# A nanobody against an archaeal DUF3368 domain-containing protein

Target sequence: MKKYLAVSNAGPLIHLSKVSLLFLLRKLYGKVAVPLEVKVEVVDKGKEKGFLDAYIVEEAIGNWIEIVRVEIPSRLAEISEGIGLKKAEAKVIYFAFKNNITALLDDLPARDLARRLGVKVRGSLGVIVESLKNGFISKKEALKAVDDLSDIMYLSVDVYRLVKREIENFRF

Starting nanobody (the binder), numbered sequentially along the chain: QVQLQESGGGLVQAGGSLRLSCAASGNTDSSRPRGWYRQAPGKEREFVAGISWYGTFYADSVKGRFTISRDNAKNTVYLQMNSLKPEDTAVYYCAAQRGKGRGYYWGQGTQVTVSS

This is the structural model for those sequences.
């Protein structure tokens, strides 16, 4: 049995916390791994600036979010730097690749790299859709969640409409 | 657009209590996390207390003395401040998360002055 079913970058942690839906990660994955660099960005730096989502994520740490240390091969570090990825993003992708688990990523370049490596990717909107499919939230709640996320993260109109349609058309 | 209005500040002797209120209006969402911050003269704004889906959170300096709560029907967040100390003297701001990014809507602030 794998110790973790997912590893998360900053985006999903911040976005889901801002709309009070971080708990869905626990429901979907049980324990979620977070690289130290992601924790520093979200919690340590977030608390320095007084961001409320930092305190929400911090409370989950030591409960169902576990901090992991990740070392990446030099070649992956070079590729990531070349496409403008942060060190933390590269560590999320590598950890997901090595452990054959889901990478939770919202940033398009990070998602694209992960997919090219054969890593399963899920963003904040994907968490909402998967939660609906697992019966953790209703269709009405999923539609509200997509609207709430559209207020706080950068989404294209095409992605927004596609996701709303998928939810509206979902059947058990 | 969210508008926040604090009330309940004032002058109080050390050991006393105050209750701050923060009413939100405009395009509000009662499910969003809300918080209290404070800024003493010559210092940076610092976190005091927060309330979210998962519960409440407090700065170490106020734990056991301050309690944050919310009344969703009134879209109002409260800060009950007990056992006040002179170092609690500050302008207290309530905050609600903005849209994109990690910024906040801020209230105008309410002065709390604790005399010895």
């Amino acid at each position: 049995m794998k110790k973790y079913l997912a590893v998360s970058n900053a985006g999903p942690l911040i976005h889901l916390s801002k709309v009070s839906l971080l708990f869905l990660l626990r429901k979907l994955y049980g324990k979620v791994a977070v690289p130290l660099e992601v924790k520093v960005e979200v919690v340590d730096k977030g608390k320095e600036k007084g961001f409320l989502d930092a305190y929400i994520v911090e409370e989950a740490i030591g409960n169902w979010i576990e901090i992991v240390r990740v070392e990446i091969p030099s070649r992956l570090a070079e590729i990531s730097e070349g496409i403008g990825l942060k060190k933390a993003e590269a560590k999320v992708i590598y950890f997901a690749f090595k452990n054959n688990i889901t990478a939770l990523l919202d940033d398009l370049p990070a998602r694209d790299l992960a997919r090219r490596l054969g890593v399963k990717v899920r963003g904040s909107l994907g968490v909402i859709v998967e939660s609906l499919k697992n019966g953790f939230i209703s269709k009405k709640e999923a539609l509200k969640a997509v609207d709430d996320l559209s207020d706080i993260m950068y989404l294209s109109v095409d992605v927004y409409r596609l996701v709303k349609r998928e939810i509206e058309n979902f059947r058990f | 657009q969210v508008q926040l209005q604090e009330s309940g500040g004032g002058l109080v002797q050390a050991g006393g209590s105050l209750r701050l209120s923060c009413a939100a209006s405009g395009n509000t969402d009662s499910s969003r996390p809300r918080g209290w911050y404070r800024q003493a003269p010559g210092k940076e704004r610092e976190f005091v207390a927060g309330i979210s889906w998962y519960g409440t959170f407090y700065a170490d300096s106020v734990k056991g003395r301050f309690t944050i709560s919310r009344d969703n029907a009134k879209n109002t967040v409260y800060l009950q401040m007990n056992s006040l100390k002179p170092e609690d003297t500050a302008v207290y701001y309530c905050a609600a998360q903005r849209g994109k990014g990690r910024g906040y809507y801020w209230g105008q602030g309410t002065q709390v002055t604790v005399s010895s």

All structures and binding effects here are computed predictions, not experimental findings.

## CDR3 and its neighboring loops

Round 1. For the K100P variant, predicted affinity declines. In the starting design, our first incumbent, CDR3 residue K100 hydrogen-bonds to the backbone of target S150 and rests against target I152 and Y154. Proline has neither lysine's reach nor its hydrogen-bond donors, and it constrains the loop. Any of these could matter, but the variant cannot be placed reliably on the target, so the cause stays open.

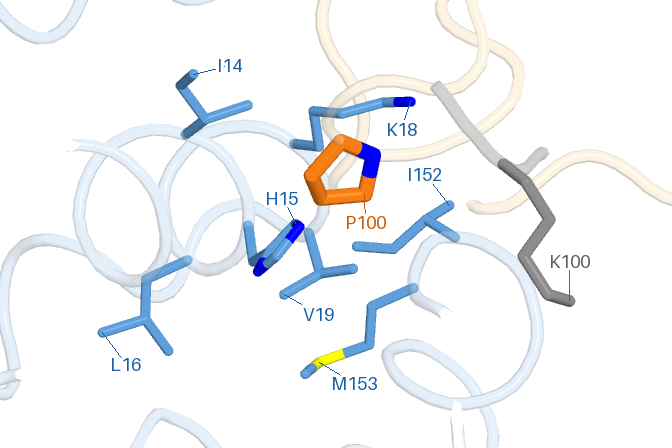
K100P overlaid on the earlier pose near target K18, V19 and I152, with the old side chain gray, the new one orange and target residues blue. Each close-up shows one of several predicted models, with close polar atoms joined by dashes; some don't hold up in repeat predictions, and the text doesn't count them.

Round 2. With S52D+G99L, predicted binding improves greatly over the incumbent. In CDR3, L99 keeps glycine's backbone hydrogen bond to target K18 and adds packing against target D151 and I152. In CDR2, S52 only grazes target I56, whereas D52 sits against target S20. Binder R32 also gains a salt bridge to target D148, although binder K100 and W53 give up some contacts. Leucine plausibly covers surface that glycine leaves bare, but the two substitutions cannot be credited separately. Both are carried forward.

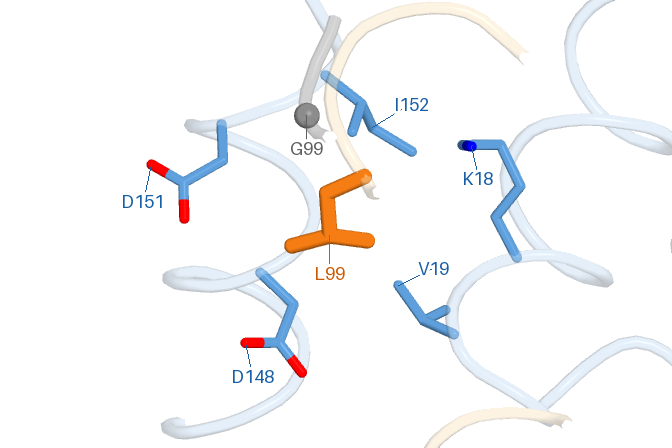
G99L beside target K18, D148, D151 and I152.

Round 3. For S31A+L99F, the computed verdict is unfavorable. In CDR1, alanine preserves the backbone hydrogen bond to target S20 but lacks the serine hydroxyl that bonds to target K144. F99 retains only the contact with target D151, losing target K18 and I152, and the salt bridge from binder R32 disappears. A rigid ring may fit here less well than leucine, though either substitution could be responsible. The incumbent stays.

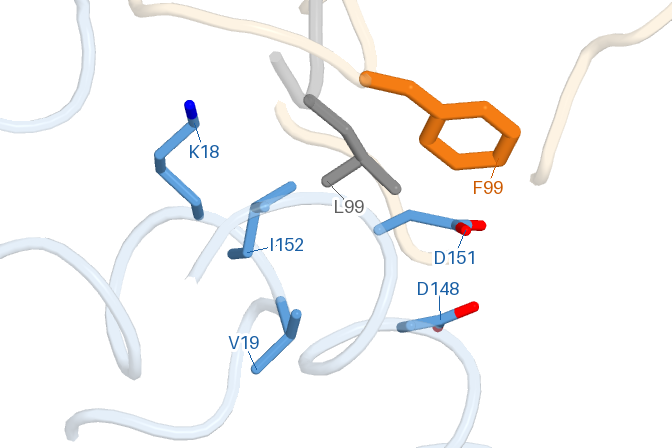
L99F beside target K18, D151 and I152.

## CDR1 and CDR2 near target L52, I56 and F23

Round 4. If P33L+G35S is applied, modelled binding falls sharply. In the incumbent's CDR1, P33 lies against target L52 and I56, while G35 is at the edge of contact with target L52. Both replacements demand more room, so crowding is possible, but there is no trustworthy pose in which to check. Neither is kept.

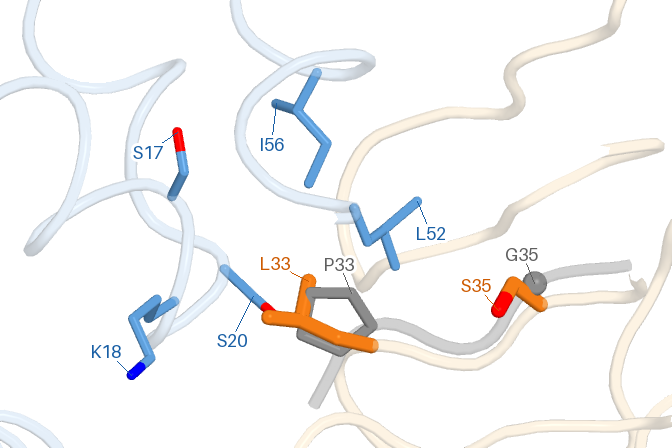
P33L+G35S near target K18, L52 and I56.

Round 5. The P33Y variant shows a large predicted loss of affinity. Again no dependable pose emerges, and this time position 33 alone is responsible. A reasonable inference is that the space proline occupies against target L52 and I56 cannot take a large aromatic ring. Proline stays.

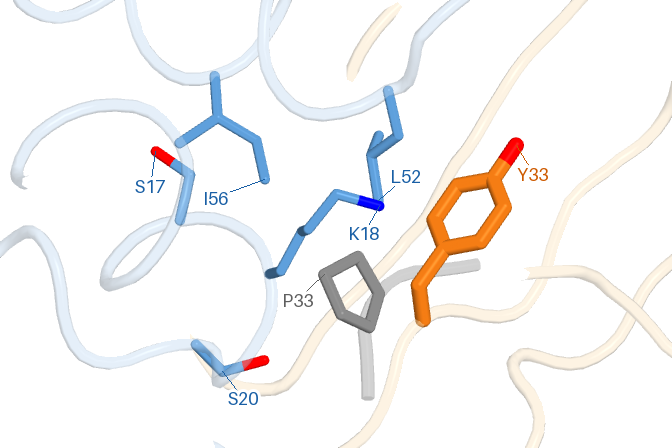
P33Y near target S20, L52 and I56.

Round 6. The D29F+Y54Q pair is roughly neutral for predicted affinity. Binder D29 forms a salt bridge with target K144 but also sits near the like-charged target D148. F29 makes no persistent contact, so it may shed an attraction and a repulsion together. In CDR2, Q54 lies against target F23 just as tyrosine does. The incumbent is unchanged.

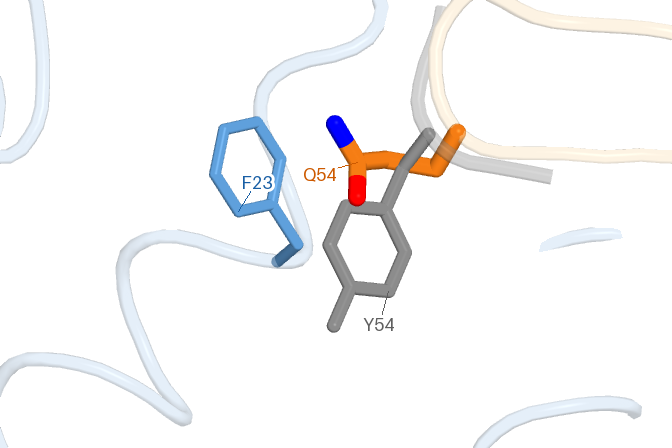
Y54Q beside target F23.

## The target's G50 to D53 stretch

Round 7. For the Y104N variant, predicted affinity improves greatly. At the end of CDR3, Y104 covers target G50, F51 and L52 and hydrogen-bonds to the backbone of the last. N104 gives up that packing and bonds to the target backbone at both G50 and L52. Binder Q97 gains packing on target L52 and a bond to the backbone of target D53, and framework Y37 reaches target Y55, while binder R98 loses its bond to target K18.

A small amide seems to suit this exposed backbone and may let its neighbors settle closer. Note that a smaller side chain can make a better interface. N104 joins the incumbent.

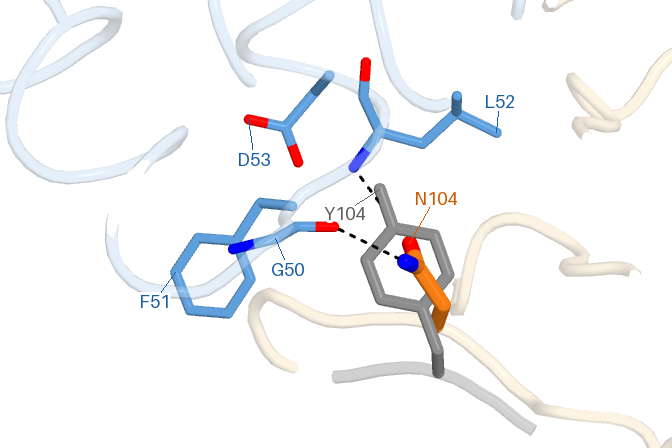
Y104N beside target G50, F51, L52 and D53.

Round 8. With P33I+G103E, predicted binding is about unchanged. I33 preserves proline's packing on target L52 and I56 and adds target D53. In CDR3, position 103 only brushes target F51 with either residue. Nearby contacts are traded: framework F47 gains target L52, while framework Y37 loses target Y55. Isoleucine thus appears tolerable at 33 in this pairing, though the contacts do not explain why the similar leucine fared so differently alongside G35S. Neither substitution is adopted.

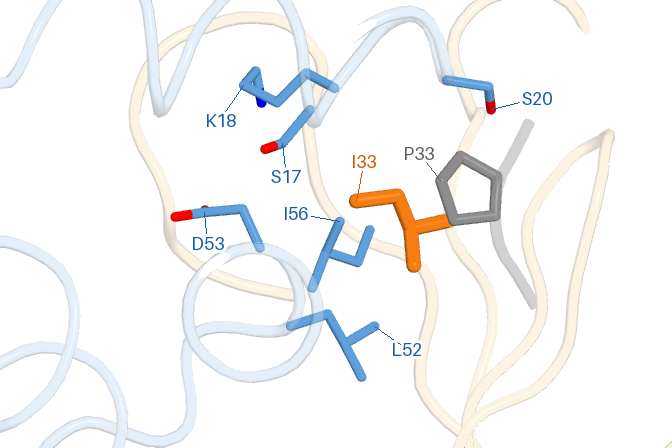
P33I near target L52, D53 and I56.

## Around target S20, K144 and D148

Round 9. For S31L+R34F, both in CDR1, the computed verdict is favorable. In the incumbent, S31 offers only a backbone hydrogen bond to target S20. L31 keeps it, adds another to target D148, and packs against target V19, K144 and A145. Binder D29 gains a backbone bond to target K144 and escapes its closeness to target D148. Position 34 scarcely meets target L52 before or after.

Leucine's fit against valine, alanine and the hydrocarbon stem of lysine is the likelier explanation, but an indirect effect of F34 cannot be excluded. Both enter the incumbent.

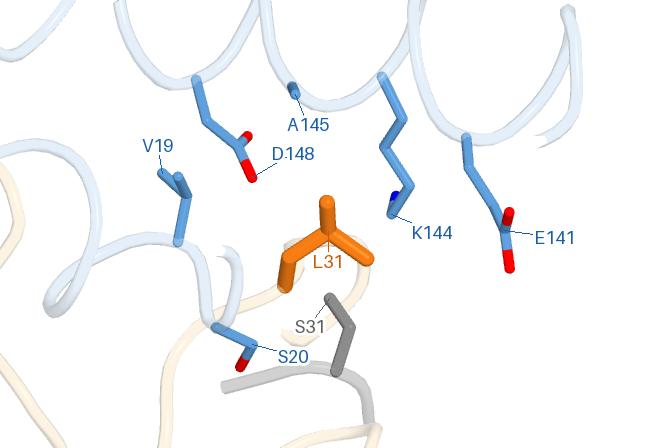
S31L beside target V19, S20, K144, A145 and D148.

Round 10. If R98K is applied, modelled binding stays essentially flat. Both side chains are positive, and this CDR3 position is only marginally in touch with target K18 either way, so the swap probably has little to disturb. R98 remains.

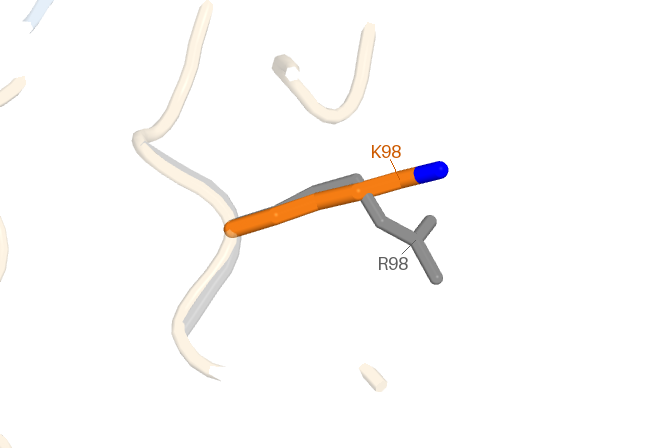
R98K, with no target residue close enough to be drawn.

Round 11. The Y54R variant is predicted to be about on par with the incumbent. Binder Y54 now contacts target S20, L21 and F23 and hydrogen-bonds to target E141. Arginine keeps only target F23, but binder W53 picks up target L21 and F23, perhaps compensating. Together with round 6, this suggests that position 54 is forgiving. Tyrosine is retained.

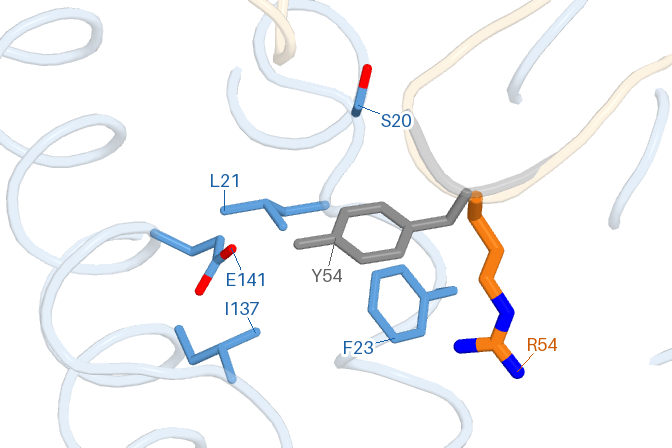
Y54R near target S20, L21, F23 and E141.

Round 12. The L31D+F57Y pair reduces predicted affinity. D31 still touches target S20 and K144, but loses target V19 and A145 and brings a negative charge close to target D148. In CDR2, F57 spans target L52, Y55, I56 and E59, whereas Y57 keeps only the last two. Both substitutions add polarity and lose nonpolar packing, so either could account for the decline. Both are dropped.

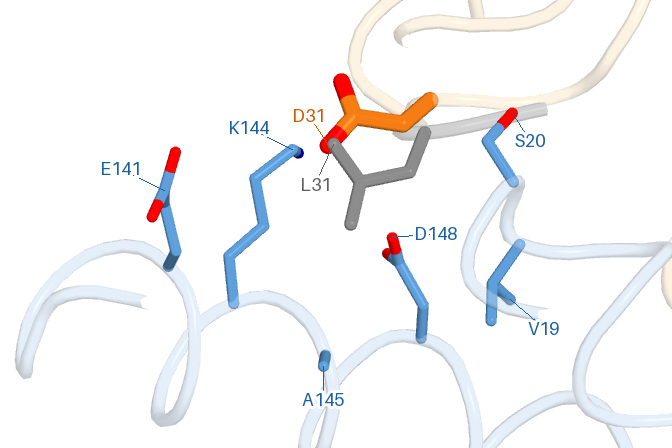
L31D beside target V19, S20, K144, A145 and D148.

Round 13. For the S30R variant, predicted affinity holds about steady. In CDR1, S30 hardly reaches target K144 and D148, while R30 forms salt bridges with target D148 and D151. Binder L99 meanwhile loses its packing on target K18. Exposed salt bridges often yield little, because the charges must shed water and the side chain must give up mobility; that may apply here. Serine stays.

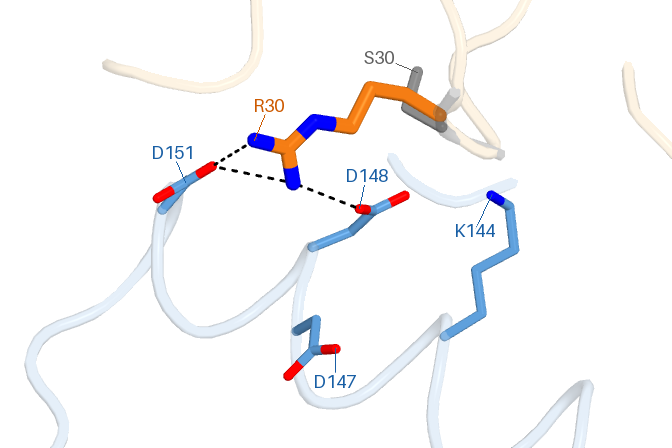
S30R near target K144, D148 and D151.

Round 14. With L31I+R98H, predicted binding weakens. I31 keeps target V19 and S20 and reaches target L21, but loses target K144, A145 and D148. H98 gains a backbone hydrogen bond to target K18, while binder N104 loses its bond to target L52. Isoleucine branches nearer the backbone and may not reach as leucine does, although histidine's share is unknown. The incumbent stands.

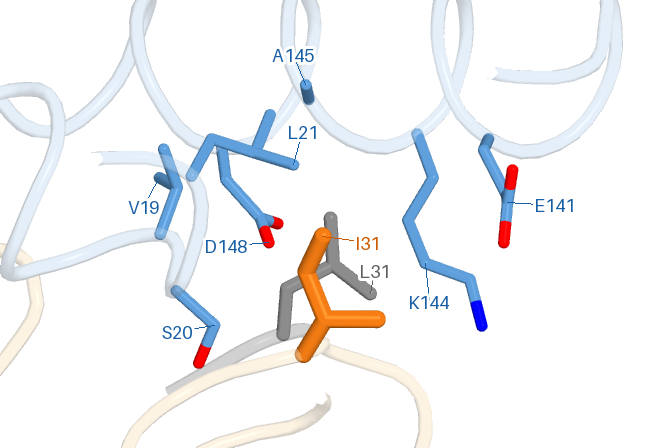
L31I near target V19, L21, K144 and A145.

Round 15. For L31N+P33I, the computed verdict is unfavorable. N31 keeps the backbone bonds and its contacts with target V19 and K144, but loses target A145. I33 exchanges target K18 for D53, and binder F57 loses target L52. Since P33I appeared tolerable in round 8, suspicion falls on the polar amide at 31, but the different background leaves this unproven. Neither is carried forward.

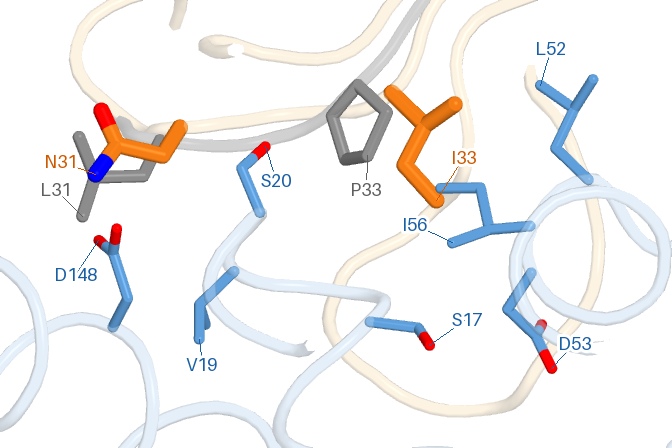
L31N+P33I near target V19, S20, L52, I56 and D148.

Round 16. If P33D is applied, modelled binding drops steeply. Proline contacts target K18, L52 and I56; aspartate keeps only target L52 and hydrogen-bonds to target S20. Binder L31 also loses its hold on target V19 and S20. A charge against this largely nonpolar patch is probably costly and may shift CDR1, and a regained salt bridge from binder R32 to target D148 does not make up for it. P33 is retained.

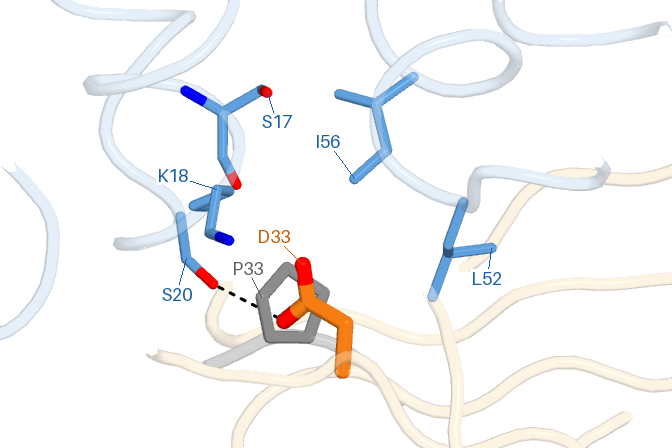
P33D near target K18, S20, L52 and I56.

## The interface as a whole

The best design is the incumbent from round 9, carrying S31L+R34F+S52D+G99L+Y104N. It has a confidently modelled interface and is predicted to bind far better than the start.

Final sequence: QVQLQESGGGLVQAGGSLRLSCAASGNTDSLRPFGWYRQAPGKEREFVAGIDWYGTFYADSVKGRFTISRDNAKNTVYLQMNSLKPEDTAVYYCAAQRLKGRGNYWGQGTQVTVSS

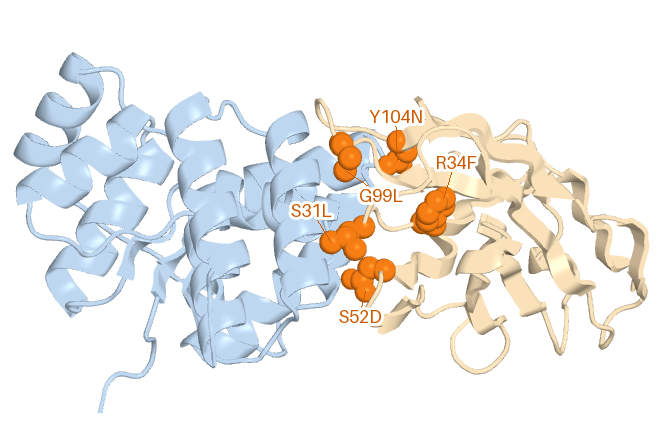
The final complex, with the target pale blue, the binder pale orange and side chains that differ from the start as orange spheres.

The predictions favor a small polar amide at binder 104, bonding to the target backbone at G50 and L52, and compact nonpolar packing at binder 33 against target L52 and I56, with proline the safest choice. They also favor leucine at binder 31 against target V19, K144 and A145, and at binder 99 against target K18 and I152, although these arrived with F34 and D52 respectively and were never isolated.

Around this core, binder F57 and framework Y37 and F47 cover the target surface from G50 to E59, while binder Q97 and R102 engage target D53. Of these, only F57 was varied. Binder positions 30, 54 and 98 look tolerant of the single changes tried.

The predictions argue against a bulky ring or a negative charge at binder 33 and proline at binder 100. More tentatively, they discourage a ring at binder 99 and replacing leucine at binder 31, whether with a polar residue or with isoleucine. Against this target, they reward well-fitted side chains and backbone hydrogen bonds more clearly than added salt bridges.